Side-chain swaps in a minibinder for ribosomal protein uL24

The target is the bacterial large ribosomal subunit protein uL24.

Target sequence: MNSMNIKKGDKVKVLSGKDKGKEGTVLRSFPQKQRVAVEKVNMIKKALRPTQQNPQGGISTMEAPIHVSNVMLVCPACKQATRVSKRVNDEGKKVRVCKKCGKDID

Starting binder sequence: DEEEEKELKEFIKHLKEEAKKEKGYPLMLNYLFISVSYAALNDDEKNIEYYKKAMKLVKRFLYEEPGMLPEHRREYYRKMYEIYKKVFLGE

In silico complex, binder last:
Amino acid sequence: MNSMNIKKGDKVKVLSGKDKGKEGTVLRSFPQKQRVAVEKVNMIKKALRPTQQNPQGGISTMEAPIHVSNVMLVCPACKQATRVSKRVNDEGKKVRVCKKCGKDID
Amino acid sequence: DEEEEKELKEFIKHLKEEAKKEKGYPLMLNYLFISVSYAALNDDEKNIEYYKKAMKLVKRFLYEEPGMLPEHRREYYRKMYEIYKKVFLGE
């Protein structure tokens, strides 16, 4: 259940929504919820409670996680948005493989 | 709706459990994600609580431990902290 093809530090391209076409680095993945937070993507403004010093409050922005179905990995070797496959390397570890250029991503 | 709220509450629980094991930049990010999640639930008190926890780390990593932040994100967090100072500290 916790396997996910997008990891922290990956570059991804947003496939849908208001941020469609943007590319960004994954800040964090949430495998159990199939979500990722991507730098400068899905910026949510949140209201901060008014205080005596700022009676109107404040608005702060932060990247809110988005579902992984809305992003695609950008291969670091060929620089294209791509799907990935898995293989077992010589050390017995699973690595991700770019389906477009065939190079290992990990 | 009630199902979406339930999922978000479970997400927050997960983030809090991970925060107990995290330090440094990952912990700072986790506090920010918890804060945003409470904002989505309209829980302003817990939103602000976790925002303040994050800002303590942001201040430390901006001015005391500069290697802790990714360099390309440093200005983003500096601006965030400036807003926090004006809203909550009156500076």
């Amino acid at each position: 259940m916790n396997s996910m093809n997008i990891k922290k530090g990956d570059k991804v391209k947003v496939l849908s929504g208001k941020d469609k076409g943007k590319e960004g680095t994954v800040l964090r993945s949430f495998p159990q919820k199939q979500r990722v937070a991507v730098e400068k993507v899905n910026m949510i403004k949140k209201a901060l409670r008014p205080t005596q010093q700022n009676p109107q409050g404040g608005i702060s922005t932060m990247e809110a996680p988005i579902h992984v179905s809305n992003v695609m990995l950008v291969c670091p070797a060929c620089k294209q948005a791509t799907r990935v496959s898995k293989r077992v390397n010589d050390e017995g570890k699973k690595v991700r493989v770019c389906k477009k250029c065939g190079k290992d991503i990990d | 709706d009630e199902e979406e709220e339930k999922e978000l509450k479970e997400f927050i629980k997960h983030l809090k459990e991970e925060a107990k094991k995290e330090k440094g930049y990952p912990l700072m990010l986790n506090y920010l994600f918890i804060s945003v999640s409470y904002a989505a639930l309209n829980d302003d008190e817990k939103n602000i609580e976790y925002y303040k926890k994050a800002m303590k780390l942001v201040k430390r990593f901006l001015y005391e431990e500069p290697g802790m932040l990714p360099e390309h994100r440093r200005e983003y967090y500096r601006k965030m902290y400036e807003i926090y100072k004006k809203v909550f500290l009156g500076e």

All structures and binding outcomes described here are predictions from a model, and none has been measured.

What happens when the starting binder, our first parent sequence, takes H14->E, V36->P and G67->S? Binder H14 grazes target Q32, V36 rests on target M62, and G67 sits in a loop with no lasting target contact. Predicted affinity falls steeply, and the swaps are dropped. The model cannot place this variant reliably. Proline probably distorts helix 2, though the trial does not separate the three swaps.

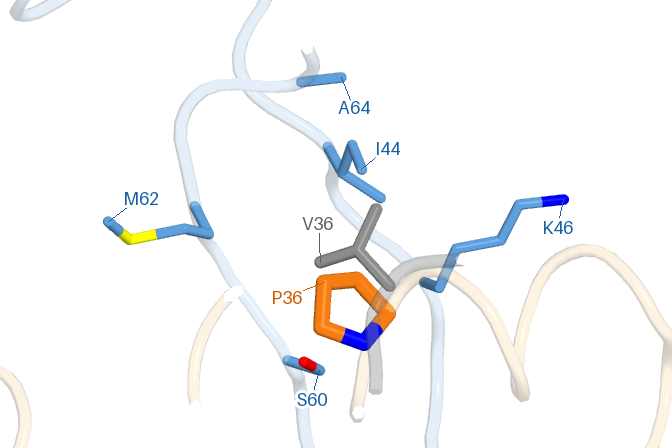
Binder V36->P near target I44, M62 and A64, with the old side chain in gray, the new one in orange and target residues in blue. Throughout, dashed lines are the polar contacts of just the one model drawn; only those that persist from model to model count as bonds in the text.

What does F33->E do? On helix 2, binder F33 lies against target R28, F30, A37 and M62. By the model, the variant is far less likely to bind, so F33 stays. No dependable arrangement of the complex emerges, plausibly because a charged carboxylate is costly to bury in this largely nonpolar patch.

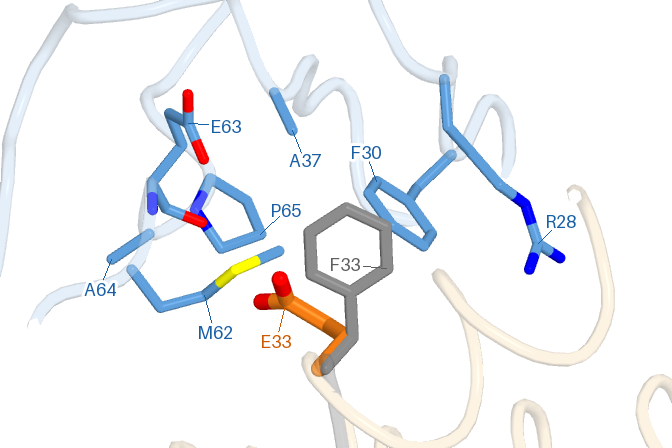
Binder F33->E, laid onto the parent's pose, among target R28, F30, A37 and M62.

How does L15->Y fare? Binder L15, on helix 1, touches the ring of target F30. Computed binding goes down, and the parent sequence is kept. The variant's placement is uncertain, so contacts offer no explanation, but tyrosine may be too bulky for the space leucine fills.

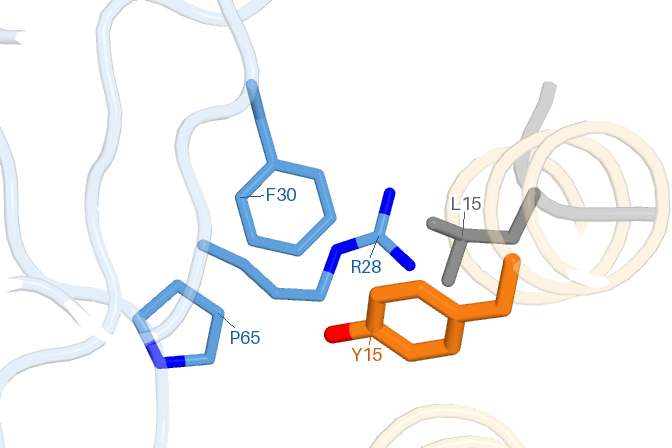
Binder L15->Y beside target R28, F30 and P65.

What about the neighboring swap, H14->Y? The binder's histidine only brushes target Q32. Predicted affinity rises, and Y14 enters the parent sequence. The tyrosine lies against target F30, Q32 and K33, while binder V36 gains a contact with target A64. The larger ring probably covers surface that histidine leaves exposed.

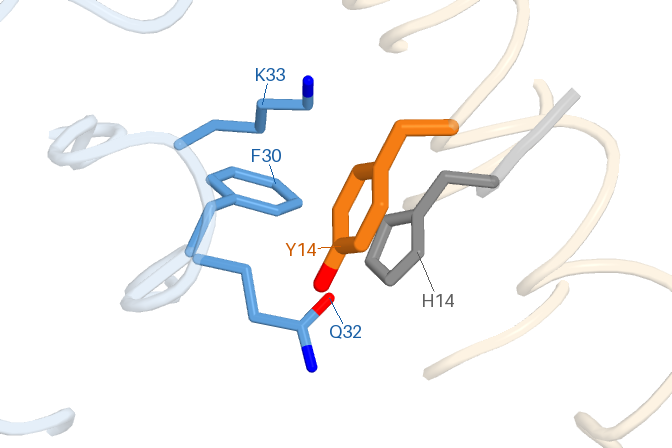
Binder H14->Y beside target F30, Q32 and K33.

What follows from combining E10->Q, F33->A and I48->Y? Binder E10 skims target K33, F33 nestles among target R28, F30, A37, M62 and P65, and I48 on helix 3 meets target L48. The set is predicted to destabilize the complex greatly and is discarded. The model finds no convincing fit. Losing the F33 ring is the likeliest cause, although the other swaps may contribute.

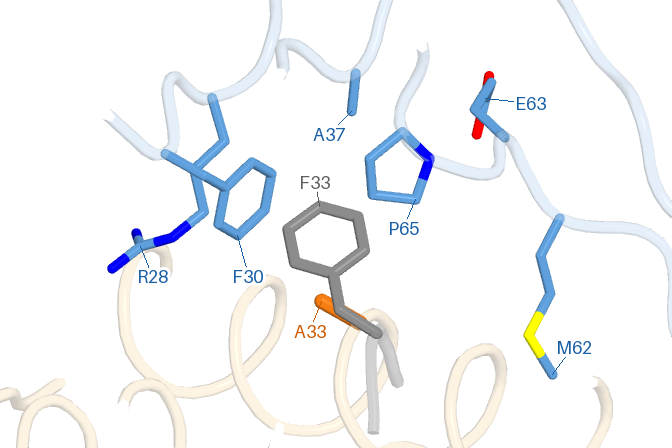
Binder F33->A among target R28, F30, A37, M62 and P65.

How do Y14->R and L32->R act together? Binder Y14 covers target F30, Q32 and K33, and L32 on helix 2 leans on target M62. Computed binding goes far down, and neither swap is kept. The binder has no well-defined position on the target. Both swaps put positive charge where uncharged side chains had packed, so either could be responsible.

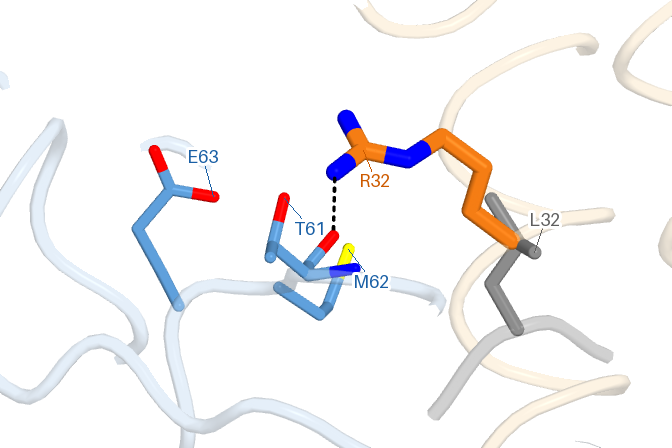
Binder L32->R near target T61, M62 and E63.

What is the effect of Y14->E alone? The binder's tyrosine contacts target F30, Q32 and the positively charged K33. The model rates this variant less likely to bind, and Y14 remains. Glutamate just reaches target Q32. Binder E18 gains a salt bridge to target R28, but binder F33, V36 and D44 lose their links to target P65, A64 and K46, respectively. Ring packing seems worth more here than a negative charge near lysine.

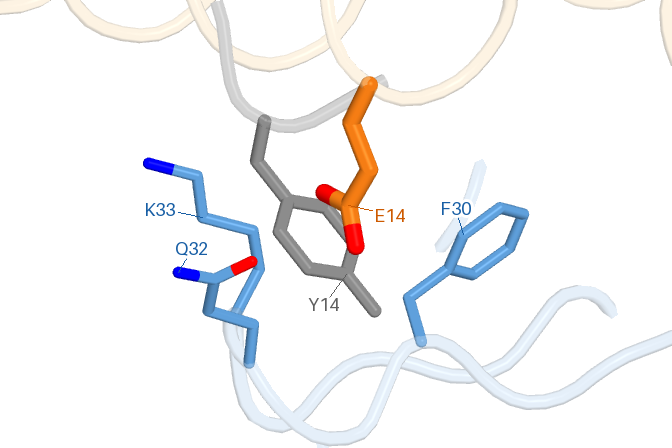
Binder Y14->E beside target F30, Q32 and K33.

How does the complex respond to R73->K? On helix 4, binder R73 rests against target E39 and forms a salt bridge with target E63. Predicted affinity falls sharply, so arginine is retained. The lysine variant cannot be placed with confidence. Since the charge is unchanged, the site probably depends on arginine's reach and its flat, hydrogen-bonding guanidinium group.

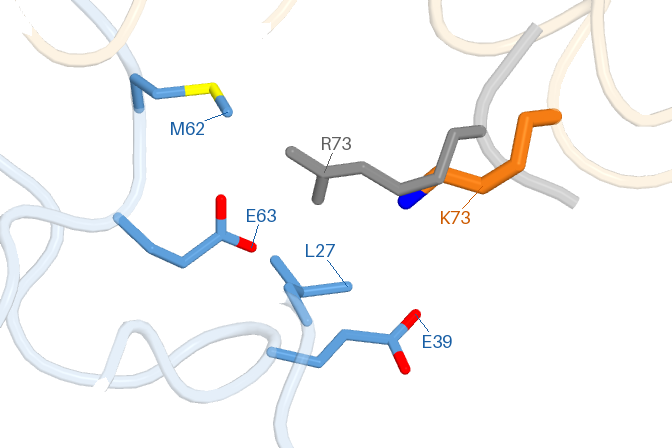
Binder R73->K near target L27, E39 and E63.

What comes of N30->L with A40->Q, both on helix 2? Binder N30 lightly touches target R28, and A40 has no consistent partner on the target. The pair is predicted to stabilize the complex greatly, and both swaps join the parent sequence. Binder L30 now meets target F30, Q40 lies against target I44, and Y51 hydrogen bonds to target S60. The salt bridge to target R28 passes from binder E22 to E18. Each new side chain appears to cover more nonpolar surface, but their shares of the gain are unknown.

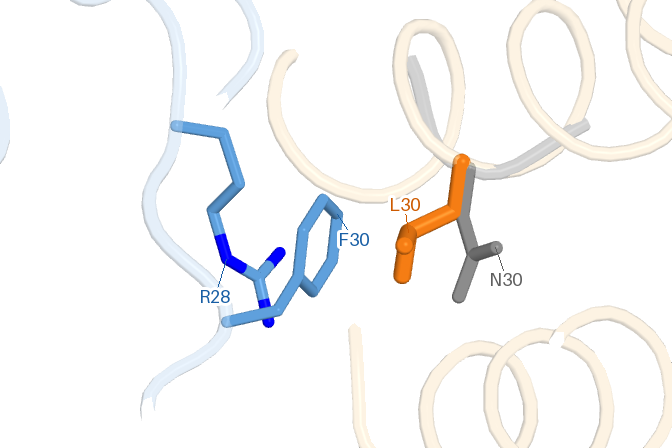
Binder N30->L beside target R28 and F30.

Where does V87->E lead? Binder V87, near the end of helix 4, sits against target L48. Computed binding is about unchanged, and the parent sequence stands. Glutamate gives up that contact and grazes target R49 and N54. This position may be exposed enough for a charge to stay in water.

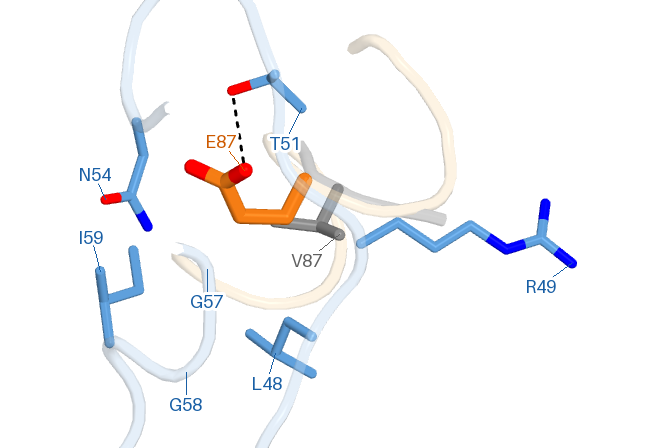
Binder V87->E near target L48, R49 and N54.

What do Y14->I and L30->Y do as a pair? Both binder residues touch target F30, and Y14 also reaches target Q32 and K33. Predicted affinity falls, and the pair is set aside. Binder Y30 still meets target F30, but I14 does not. Binder E7 and E10 gain salt bridges to target K33, while E18 loses its bridge to target R28. The missing ring at position 14 may explain the decline, though a bulkier residue 30 could also matter.

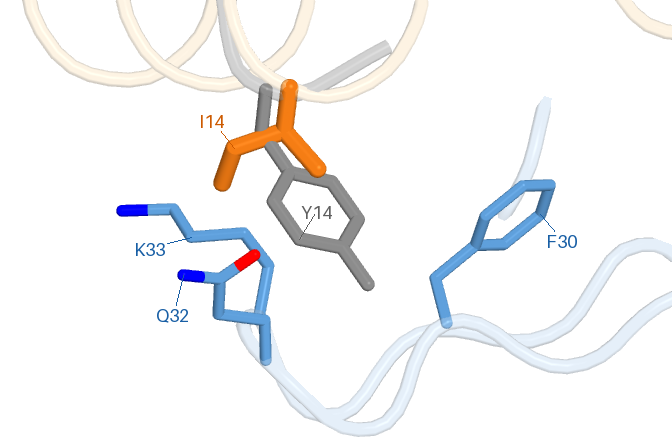
Binder Y14->I beside target F30, Q32 and K33.

How do L15->M, R73->K and F88->Y play out? Binder L15 touches target F30, R73 contacts target L27 and E39 and pairs with E63, and F88 rests on target L48. This variant is much less likely to bind, by the model, and is not carried forward. Binder M15 and Y88 keep the old partners, but K73 pairs with target E39 instead of E63, and binder Y76 leaves target M43. The lysine is the main suspect, given its earlier result alone.

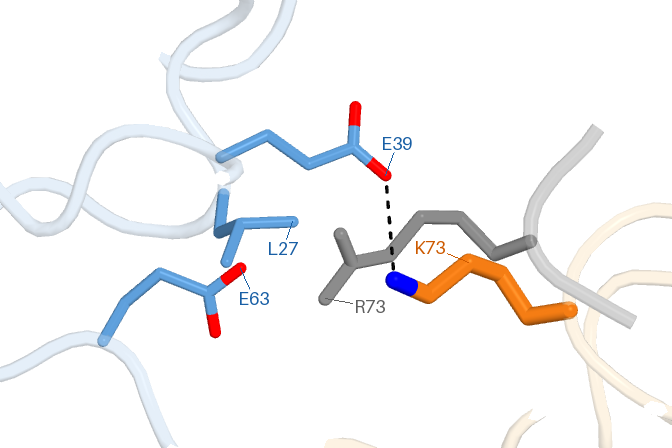
Binder R73->K with target L27, E39 and E63.

What does the model make of F33->V? The binder's ring spans target R28, F30, A37, M62 and P65. The swap is predicted to destabilize the complex, so it is left out. Valine retains only target F30 and P65. Binder L30 picks up target R28, but the binder's E18 salt bridge and Y51 hydrogen bond disappear. Being nonpolar is apparently not enough without the size to span this patch.

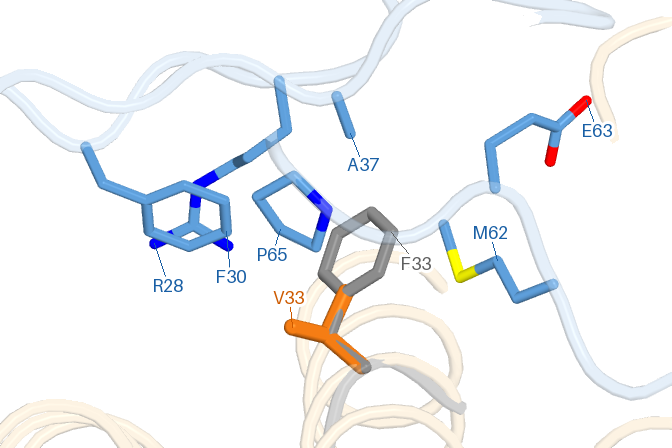
Binder F33->V among target R28, F30, A37, M62 and P65.

What if L29->F, H72->Y and Y76->W arrive together? Binder L29 skims target L27 and M62, H72 hydrogen bonds to target E39, and Y76 lies on target M43 while hydrogen bonding to the backbone of target T61. Computed binding goes down a long way, and all three are rejected. Binder F29 sits more closely on target L27 and M62, but Y72 and W76 make only glancing contacts, without those hydrogen bonds. Contacts also shift elsewhere, suggesting that the larger rings push the binder out of register.

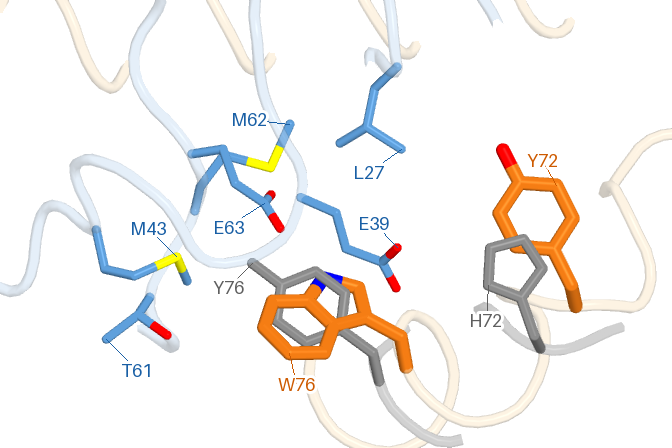
Binder Y76->W and H72->Y near target L27, E39, M43 and T61.

What results from Y14->F, N47->F and Y76->F? Binder Y14 covers target F30, Q32 and K33, N47 on helix 3 brushes target K46, and Y76 engages target M43 and the T61 backbone. The model finds the variant more likely to bind, and it becomes the parent sequence. Binder F14 keeps the same partners, F47 lies against target K46 and L48, and F76 meets target M43 and M62 without the hydrogen bond. Added nonpolar contact is a plausible reason. Neither hydroxyl appears essential, but no single swap can take the credit.

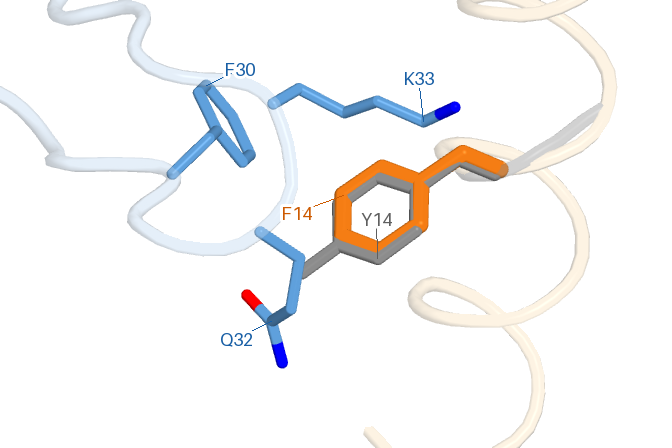
Binder Y14->F beside target F30, Q32 and K33.

How does the binder do with E7->M, L29->A and F33->L? Its E7 grazes target R35, L29 grazes target L27 and M62, and F33 fills the patch around target F30, A37 and M62. Predicted affinity falls heavily, leaving the parent sequence as it is. Binder M7 and A29 make no lasting target contact, and L33 holds only target F30 and P65. New contacts elsewhere, including binder F47 on target M62, do not compensate. Leucine probably underfills the patch as valine does, although the other swaps may add to the loss.

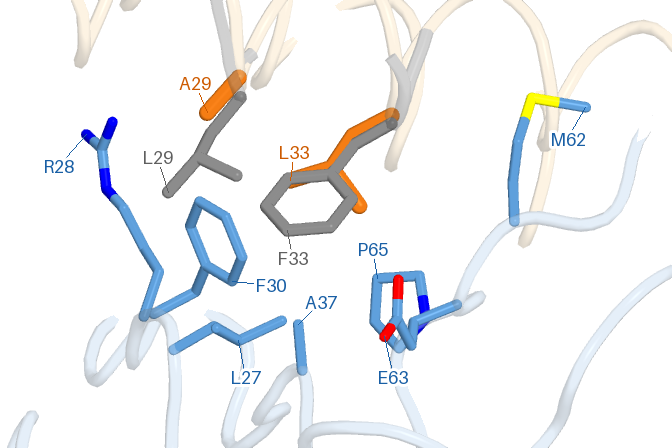
Binder F33->L and L29->A near target L27, F30, A37, M62 and P65.

What is the combined effect of L15->M, L29->A and Q40->F? Binder L15 meets target F30, L29 lightly touches target L27 and M62, and Q40 rests on target I44. Together they are predicted to destabilize the complex severely, and none is adopted. Binder M15 and F40 keep those partners, and Y51 gains target L48 and M62. However, A29 makes no steady contact, and binder F14, E18 and L32 lose target F30, R28 and M62, respectively. The cause is unresolved, since L15->M and L29->A each appear in another large loss but never alone.

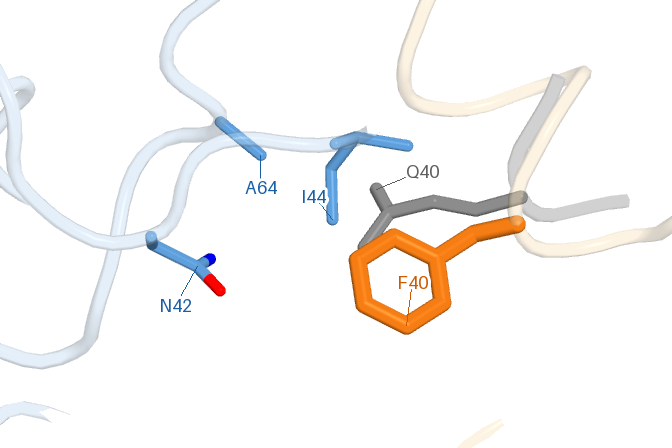
Binder Q40->F near target N42, I44 and A64.

What happens with K86->R and V87->A on helix 4? Binder K86 makes a backbone hydrogen bond with target N54, and V87 touches target L48 and G57. Predicted affinity holds roughly level, and the parent sequence is kept. Binder R86 skims target N54 and G57, A87 still meets target L48, and binder Y51 and I83 gain contacts with target L48 and G58, respectively. This end of the helix again seems tolerant of change.

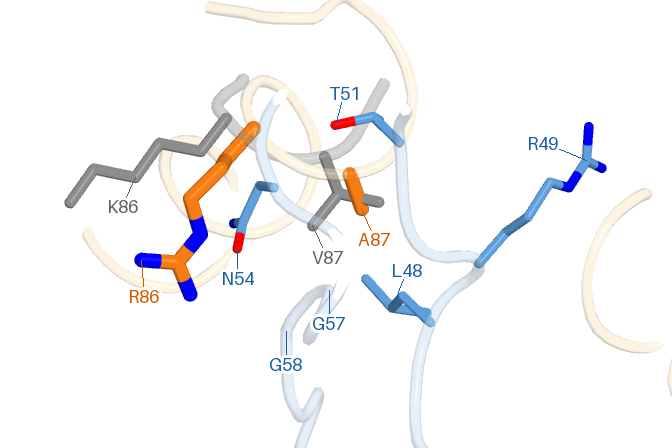
Binder V87->A and K86->R near target L48, N54, G57 and G58.

The best design overall carries H14->F, N30->L, A40->Q, N47->F and Y76->F relative to the start. By the model, it is far more likely to bind than the starting binder, and its interface is predicted with confidence.

Final binder sequence: DEEEEKELKEFIKFLKEEAKKEKGYPLMLLYLFISVSYAQLNDDEKFIEYYKKAMKLVKRFLYEEPGMLPEHRREFYRKMYEIYKKVFLGE

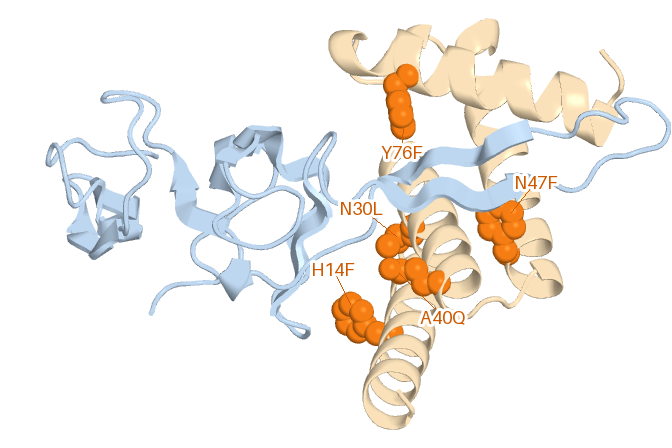
The whole final complex, with the target in pale blue, the binder in pale orange and the side chains that differ from the start as orange spheres.

Against this target, the predictions favor broad nonpolar cover of its F30 and M62. Binder position 33 reaches both and does best with phenylalanine, as every variant with a smaller or charged residue there fares worse. Around target F30, the favored binder has phenylalanine or tyrosine at 14 and leucine at 15 and 30, alongside its F11. Binder L32 and V36 cover target M62. Binder Q40, F47 and F76 extend the packing over target I44, K46, L48 and M43, though they, like L30, are supported only as parts of combined swaps.

Among the polar contacts, the predictions favor arginine specifically at binder position 73, facing target E39 and E63. The best design also pairs binder H72 with target E39, E18 with target R28, and D44 with target K46 and R49, although none of these binder residues is changed alone. Binder positions 86 and 87 look permissive. The model's results argue against shrinking or charging binder position 33, a charge at 14, tyrosine at 15 and lysine at 73. With less certainty, because the swaps come in groups, they also argue against proline within helix 2, arginine at 32, alanine at 29, methionine at 15 and larger rings at 72 and 76.